Mutating a minibinder against a Legionellaceae PilZ domain-containing protein

The target is a PilZ domain-containing protein from Legionellaceae.

Target sequence: MTMPVHERRQHFRIDDHIYFDYRILAPGEFCSDIEITNQLLGENGQKYMEAAQYFQGIDYELAELTQVMAVKEPALAHYLNLLNAKIDYLSRQMLMSSKVQLRKVNISLGGMAFKTMEQIREKTNLKIILYTKPKMIPIIVDAVVVYSQYQSETHYRTAVAFCNLTSEQEQLLSQHILQAQIKSRAD

Starting binder: GKREAERAVRDGRDAILERHSAIIRSRKRHGEGEKEYLIDTVRQMLNLLAAKLDYLVDVAYPN

A model of the two together, with the target as the first chain:
Amino acid sequence: MTMPVHERRQHFRIDDHIYFDYRILAPGEFCSDIEITNQLLGENGQKYMEAAQYFQGIDYELAELTQVMAVKEPALAHYLNLLNAKIDYLSRQMLMSSKVQLRKVNISLGGMAFKTMEQIREKTNLKIILYTKPKMIPIIVDAVVVYSQYQSETHYRTAVAFCNLTSEQEQLLSQHILQAQIKSRAD
Amino acid sequence: GKREAERAVRDGRDAILERHSAIIRSRKRHGEGEKEYLIDTVRQMLNLLAAKLDYLVDVAYPN
């Protein structure tokens, strides 16, 4: 029995480096978004999550005003966008957790694969925090292990499928993947 | 530390607000009717940028 066509189309994948971390959940274990944020990112993690959400609302309004301004004053609109980018940079420097490391991944809208130091049993639930480019907006996703295969020298390639992504999370992931594709083609 | 970071954020905010003021003064001097609409748009954008900076100060360094 072959996989459905739409399932194969949802598996477009890219190689990338992203900031993420995860927690393995015991069978039946529940872990709230607040709990996982505190565990993986520490005290400033929740503050950054909240700032990122607040900034998304403001940045939506700024984007509309930028379109208005750019009609007659494109250089000024660009200048103000650069100031906004500097504020976003400050928020990352002040609040983004240094506990989360940049790691190599293979990622798609349907899931991700990465190296682990241990084998994680198929169907094990994970809770993952990952930062989407370009603005480093964190999302918290539920995932389930599809496979965890020995590679070499005590490393495993662990692949997970994302569960129940919200429309907002899908949009952020789609933008991340699109930007990575554009950057790869420009190289 | 904390005090240096707060000063840097405040200084950045003040620089943005001063540039906003200078832009507004220049546009008013040219006296163009359509420019009031554009000036209002700039004011809104700068107020939003200032709100983001104020948020960072309040969240990162509560008094």
């Amino acid at each position: 029995m072959t996989m459905p066509v739409h399932e194969r189309r949802q598996h477009f994948r890219i190689d990338d480096h992203i900031y993420f971390d995860y927690r393995i959940l015991a069978p039946g274990e529940f872990c709230s978004d607040i709990e996982i944020t505190n565990q993986l990112l520490g005290e400033n993690g929740q503050k950054y999550m909240e700032a990122a959400q607040y900034f998304q609302g403001i940045d939506y309004e700024l984007a509309e005003l930028t379109q208005v301004m750019a009609v007659k004053e494109p250089a000024l609109a660009h200048y103000l966008n650069l100031l906004n980018a500097k504020i976003d940079y400050l928020s990352r420097q002040m609040l983004m957790s240094s506990k989360v490391q940049l790691r190599k991944v293979n990622i798609s809208l349907g899931g991700m694969a990465f190296k682990t130091m241990e084998q994680i049993r198929e169907k094990t639930n994970l809770k993952i925090i990952l930062y989407t480019k370009p603005k480093m907006i964190p999302i918290i996703v539920d995932a389930v292990v599809v496979y965890s295969q020995y590679q070499s020298e005590t490393h495993y390639r662990t692949a997970v499928a994302f569960c129940n992504l919200t429309s907002e999370q899908e949009q952020l992931l789609s933008q991340h993947i699109l930007q990575a594709q554009i950057k790869s083609r420009a190289d | 530390g904390k005090r240096e970071a707060e000063r840097a954020v405040r200084d950045g905010r003040d620089a943005i607000l001063e540039r906003h003021s200078a832009i507004i003064r220049s546009r008013k001097r040219h006296g163009e009717g359509e420019k009031e609409y554009l000036i209002d748009t700039v004011r809104q954008m700068l107020n939003l940028l200032a709100a983001k900076l104020d948020y960072l100060v309040d969240v990162a360094y509560p008094n």

All structures and binding effects described here are computed, not measured.

1. Q: What does Tyr55Leu, in the binder's second helix, do to the starting design?
A: It is predicted to be deleterious. The tyrosine lies against target Ala51 and Tyr54, whereas the leucine variant cannot be placed reliably on the target. A flat ring probably covers this patch better than a shorter, branched side chain. The starting design remains the current lead.

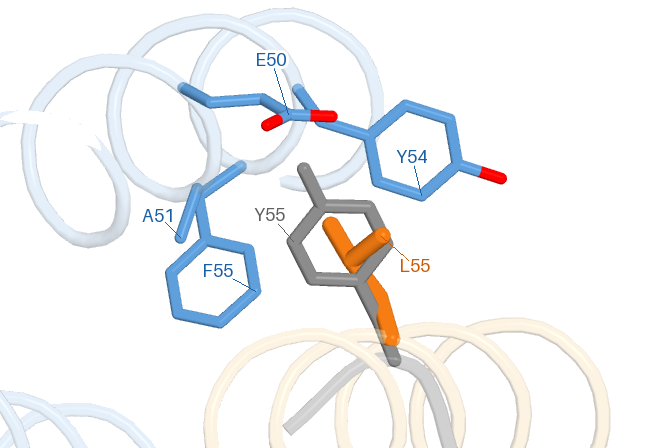
Tyr55Leu, with the old side chain in gray, the new one in orange, and target Glu50, Ala51, Tyr54 and Phe55 in blue. Throughout, dashed lines are the polar contacts of just the one model drawn; the text goes by what most predictions agree on, which may be fewer bonds.

2. Q: How does Lys52Arg, one turn earlier, fare?
A: Computed binding goes down sharply. Binder Lys52 runs its hydrocarbon stem along target Phe55, Ile58 and Ile87, while its amine forms salt bridges with Asp59 and Asp88 and a hydrogen bond with Asn84. Arginine keeps the charge but yields no dependable model of the complex, suggesting that its longer reach and broad tip do not fit. Lysine stays.

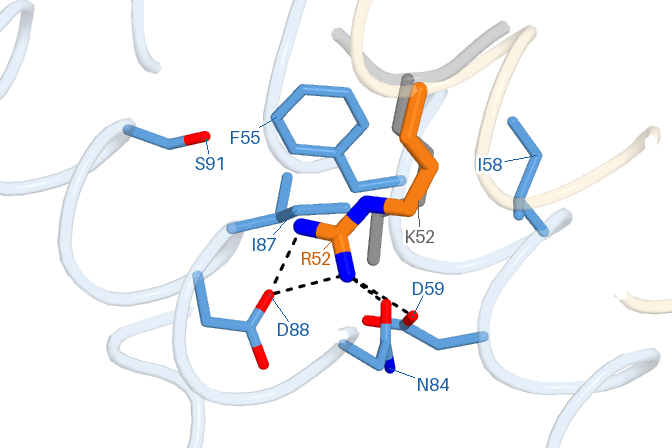
Lys52Arg amid target Phe55, Ile58, Asp59, Asn84, Ile87 and Asp88.

3. Q: What about Arg27Lys, in the loop between the binder's helices?
A: This mutation is predicted to be neutral and is not kept. Neither side chain holds a lasting contact with the target in this design, so exchanging one positive residue for another presumably has little to disturb.

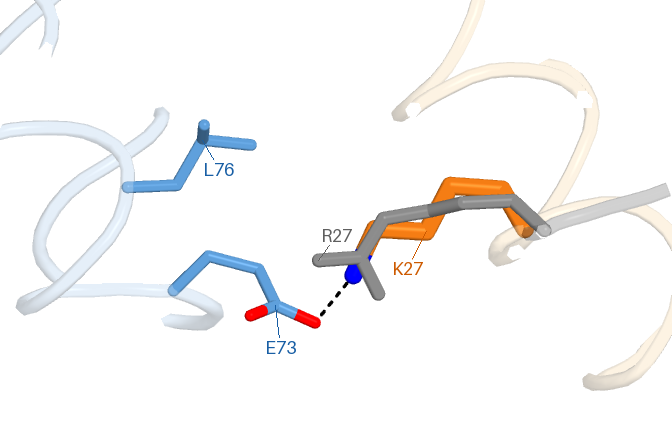
Arg27Lys with target Glu73 and Leu76.

4. Q: What follows from Leu48Ile, in the second helix?
A: It is expected to hurt, so leucine stays. Binder Leu48 nestles against target Ile58, Glu61 and Leu62, but with isoleucine the bound arrangement becomes uncertain. The two are equal in size and similarly hydrophobic, which points to shape: isoleucine branches closer to the backbone and may fill this space poorly.

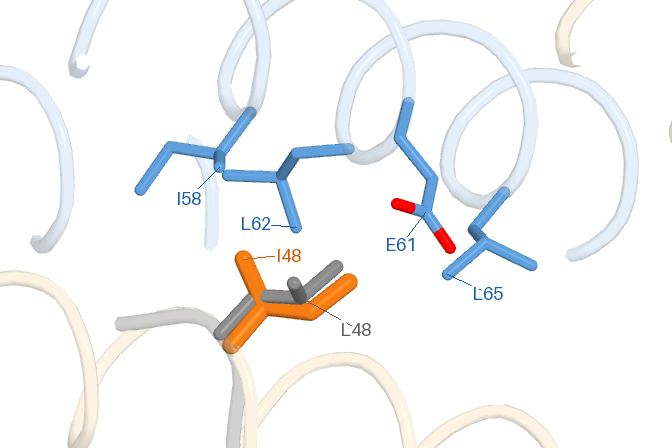
Leu48Ile beside target Ile58, Glu61, Leu62 and Leu65.

5. Q: How does the design respond to Thr41Leu, earlier in that helix?
A: With a predicted gain. Threonine meets target Leu65 and Met69, while leucine meets Val68 and Met69. These neighbours are all nonpolar, so they likely prefer a larger hydrocarbon side chain to a small one bearing a hydroxyl. Leucine also favors helices more than threonine does. This variant becomes the current lead.

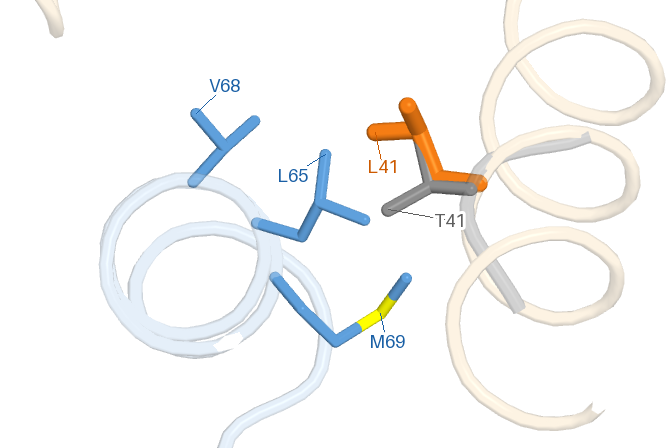
Thr41Leu with target Leu65, Val68 and Met69.

6. Q: What happens when Leu53Phe is added in the second helix?
A: Computed binding goes down, and the mutation is dropped. Leucine rests on target Ile87, whereas phenylalanine only grazes Ile87 and Leu90. Binder Leu49 and Tyr61 gain contacts with target Leu62 and Met94, respectively, but these apparently do not make up for a poorly seated ring.

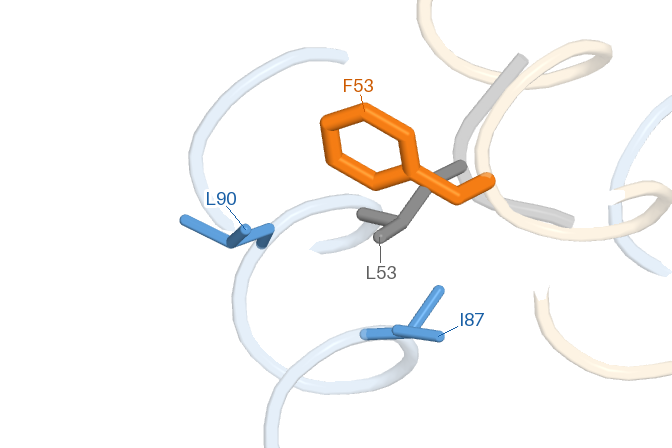
Leu53Phe near target Ile87 and Leu90.

7. Q: What is the effect of Leu17Lys, in the binder's first helix?
A: It is predicted to be harmful. In the current lead, Leu17 touches target Val68. Lysine finds no stable partner, and binder His20 loses its own contact with Val68. A charged side chain seems a poor substitute beside this nonpolar spot, and leucine is retained.

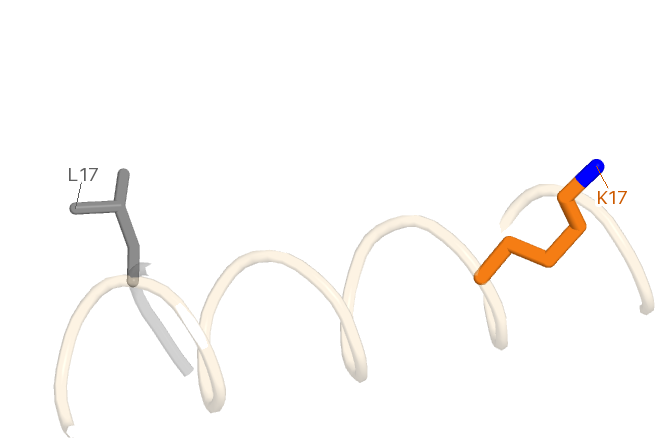
Leu17Lys, with the old binder overlaid on the new pose and no target residue near enough to draw.

8. Q: Back in the second helix, what does Leu41Phe do?
A: It brings a large predicted loss. Leucine fits against target Val68 and Met69, but phenylalanine leaves the binder without a trustworthy placement. Taken with step 5, this suggests that the site accommodates a medium aliphatic side chain but not a rigid ring. The current lead keeps Leu41.

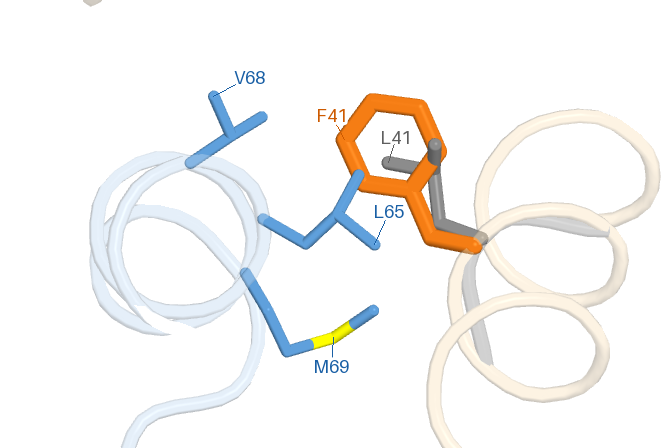
Leu41Phe with target Leu65, Val68 and Met69.

9. Q: How does Leu46Phe, midway along the same helix, turn out?
A: It is predicted to be harmless, with no gain, and is not adopted. Leucine only brushes target Leu80. Phenylalanine makes fuller contact with it, and binder Arg13 settles against target Gln67. The position appears to lie at the rim of the interface, where extra bulk fits but adds little.

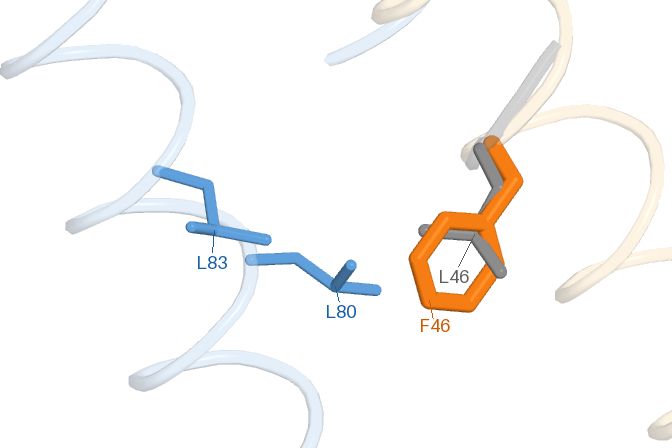
Leu46Phe near target Leu80 and Leu83.

10. Q: What comes of Val59Phe, at the end of the second helix?
A: Computed binding stays about level, so valine remains. Valine contacts target Lys47 and Leu95. The ring keeps both and extends to Asn44 and Met94, while binder Tyr55 picks up target Phe55. The contacts do not explain why this wider footprint brings no benefit.

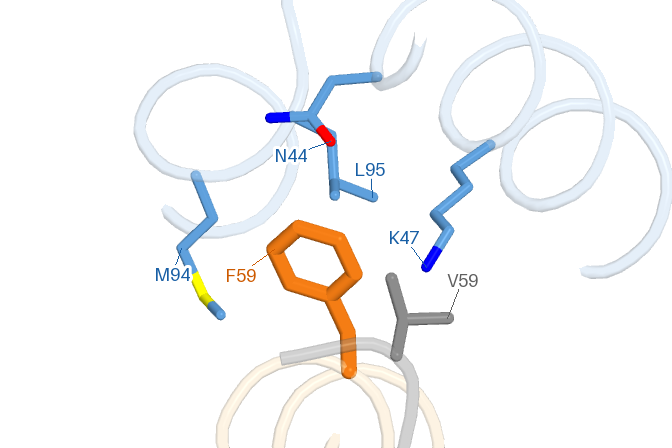
Val59Phe among target Asn44, Lys47, Met94 and Leu95.

11. Q: What does removing a side chain with Leu46Gly do?
A: It is expected to hurt, and is set aside. The light touch on target Leu80 disappears, as does the contact of binder His20 with target Val68. Binder Val9, Ile23 and Arg27 newly reach target Met94, Leu76 and Glu73, respectively, the last through a salt bridge. These scattered changes suggest a shift in the binder, perhaps because glycine loosens a helix that leucine or phenylalanine supports.

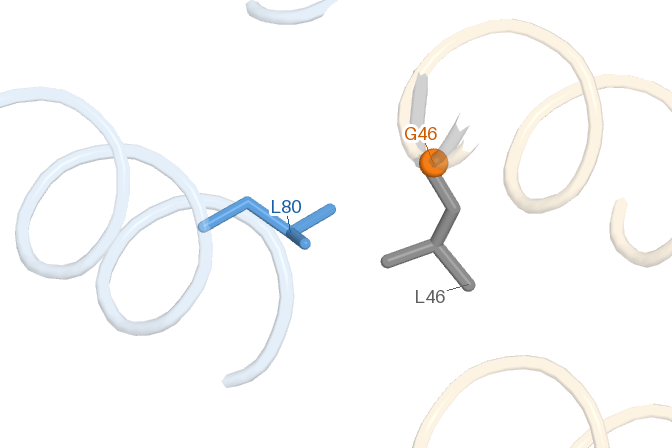
Leu46Gly with target Leu80.

12. Q: How does Leu53Trp compare with the current lead?
A: It is predicted to be neutral, and Leu53 stays. Tryptophan lies against both target Ile87 and Leu90, and binder Arg13, Leu49 and Tyr61 gain contacts with target Gln67, Leu62 and Met94, respectively. Size alone therefore cannot explain the loss in step 6. The larger ring may simply reach a surface that phenylalanine only skims.

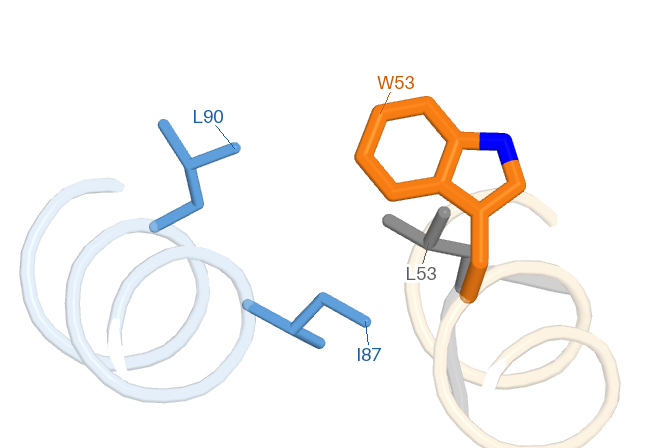
Leu53Trp beside target Ile87 and Leu90.

13. Q: What about Arg13Gln, in the first helix?
A: Computed binding hardly moves, and the mutation is not carried forward. Arginine is only just in touch with target Gln67. Glutamine sits more fully against it, and binder Met45 adds a contact with target Met69. The positive charge seems dispensable at this polar edge.

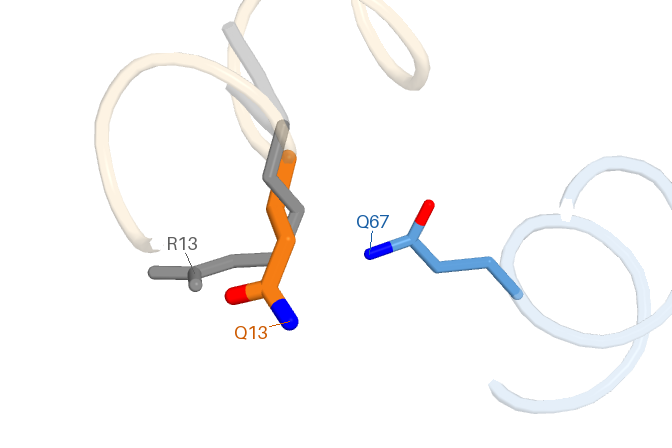
Arg13Gln with target Gln67.

14. Q: What results from Ile24Glu, later in the first helix?
A: A predicted loss, so isoleucine is retained. Neither residue consistently touches the target here, which makes the effect look indirect. Binder His20 and Leu53 part from target Val68 and Ile87, while binder Leu41 and Leu49 gain target Leu65 and Leu62. Replacing a hydrophobic residue with a charge may alter how the binder's helices sit together.

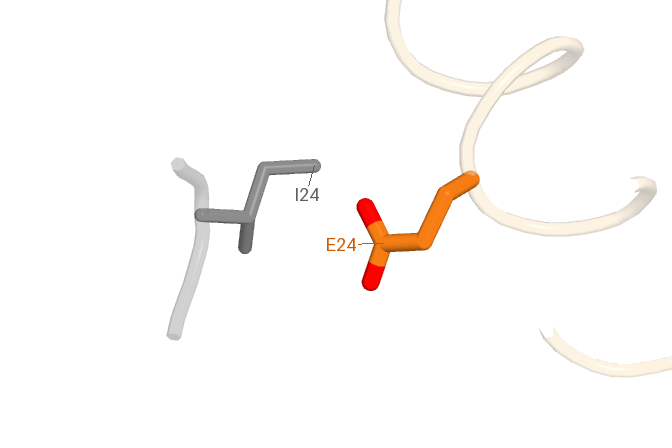
Ile24Glu, with the old binder superimposed on the new pose and no target residue close enough to show.

15. Q: How does Leu17Ile fare?
A: It is expected neither to help nor to hurt, leaving the current lead unchanged. The side chain's contact moves from target Val68 to Val71, and binder Met45 gains target Met69. Alongside step 7, this suggests that nonpolar character matters more here than exact shape.

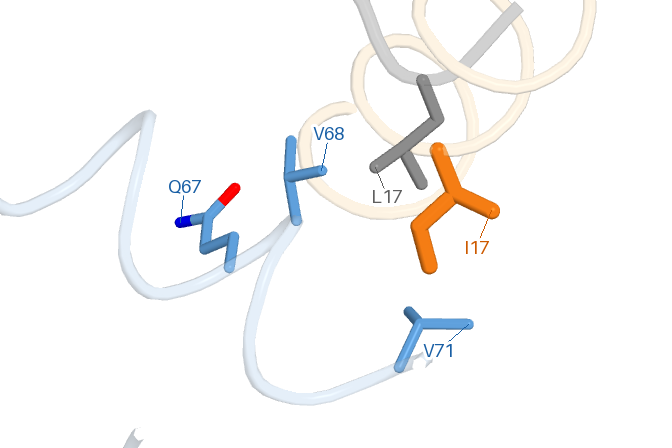
Leu17Ile near target Gln67, Val68 and Val71.

16. Q: What does Tyr55Phe, which removes a hydroxyl in the second helix, do?
A: It is predicted to be beneficial. The ring stays against target Ala51 and Tyr54 and now also meets Glu50, although binder Val59 loses target Leu95. Given the result with leucine in step 1, the aromatic ring seems to be the useful part, and it may settle more closely without the hydroxyl. The mutation joins Thr41Leu in the current lead.

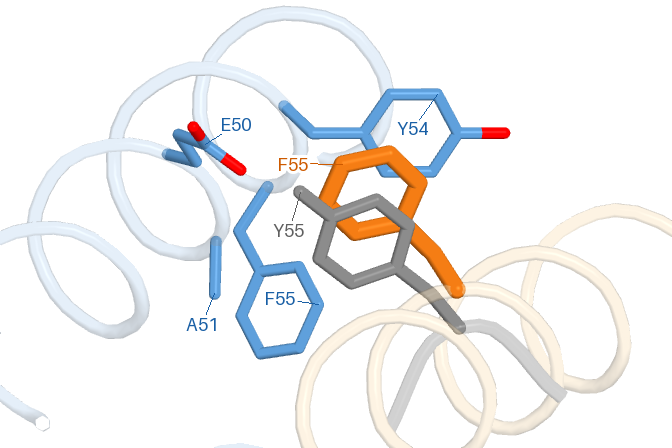
Tyr55Phe with target Glu50, Ala51, Tyr54 and Phe55.

17. Q: What is the effect of His20Leu, in the first helix?
A: Computed binding goes up sharply, and the mutation is kept. Histidine hydrogen-bonds to target Glu64 and touches Val68, whereas leucine lies on a different patch, Tyr79 and Leu80. Binder Ile23 and Ile24 now meet target Leu76, and binder Arg27 meets target Glu73. Meanwhile, target Glu64 loses its contact with binder Ile16 and its salt bridge with binder Arg19, and binder Leu56 leaves target Leu95. The first helix appears to reseat, trading polar contacts for the burial of hydrophobic surface.

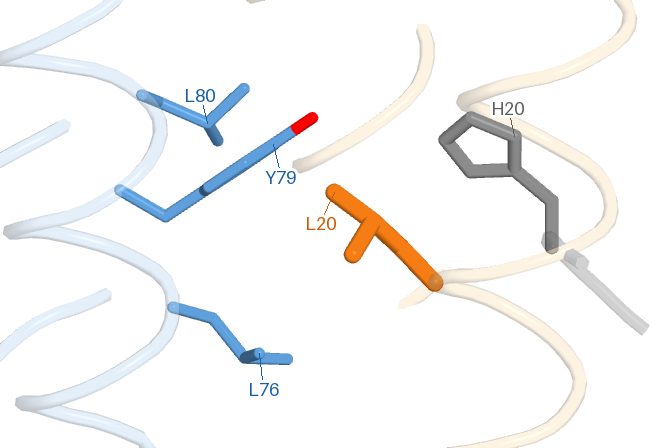
His20Leu with target Leu76, Tyr79 and Leu80, the old binder overlaid on the new pose.

The best design overall is Thr41Leu/Tyr55Phe/His20Leu, which shows a large predicted gain over the start and a confidently modelled interface.

Final binder: GKREAERAVRDGRDAILERLSAIIRSRKRHGEGEKEYLIDLVRQMLNLLAAKLDFLVDVAYPN

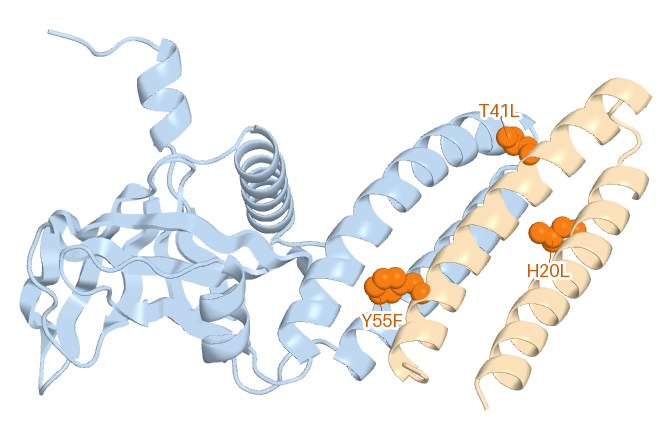
The final complex, with the target in pale blue, the binder in pale orange, and the side chains that differ from the start as orange spheres.

Against this target, the predictions favor a binder helix with a long hydrophobic face. Binder Leu38, Leu41, Val42, Met45, Leu48, Leu49, Leu53 and Leu56 cover a target surface that includes Ile58, Leu62, Leu65, Met69, Leu80, Ile87 and Met94. Within that face, the preferred residues are leucine at 41 and 48, phenylalanine at 55 against target Ala51 and Tyr54, and lysine at 52 to pair with target Asp59 and Asp88.

On the first helix, the predictions favor nonpolar side chains: Leu20 against target Tyr79 and Leu80, with Ile23 and Ile24 against target Leu76. In the final model, binder Arg27 and Arg29 also form salt bridges with target Glu73, and binder Glu34 with target Lys72, though no step isolates their contribution.

The substitutions tried at binder positions 13, 27 and 59 are predicted to change little, as are Leu17Ile, Leu46Phe and Leu53Trp, but all precede His20Leu. The predictions argue most strongly against arginine at 52 and phenylalanine at 41, and also against lysine at 17, glutamate at 24, glycine at 46, isoleucine at 48, phenylalanine at 53 and leucine at 55.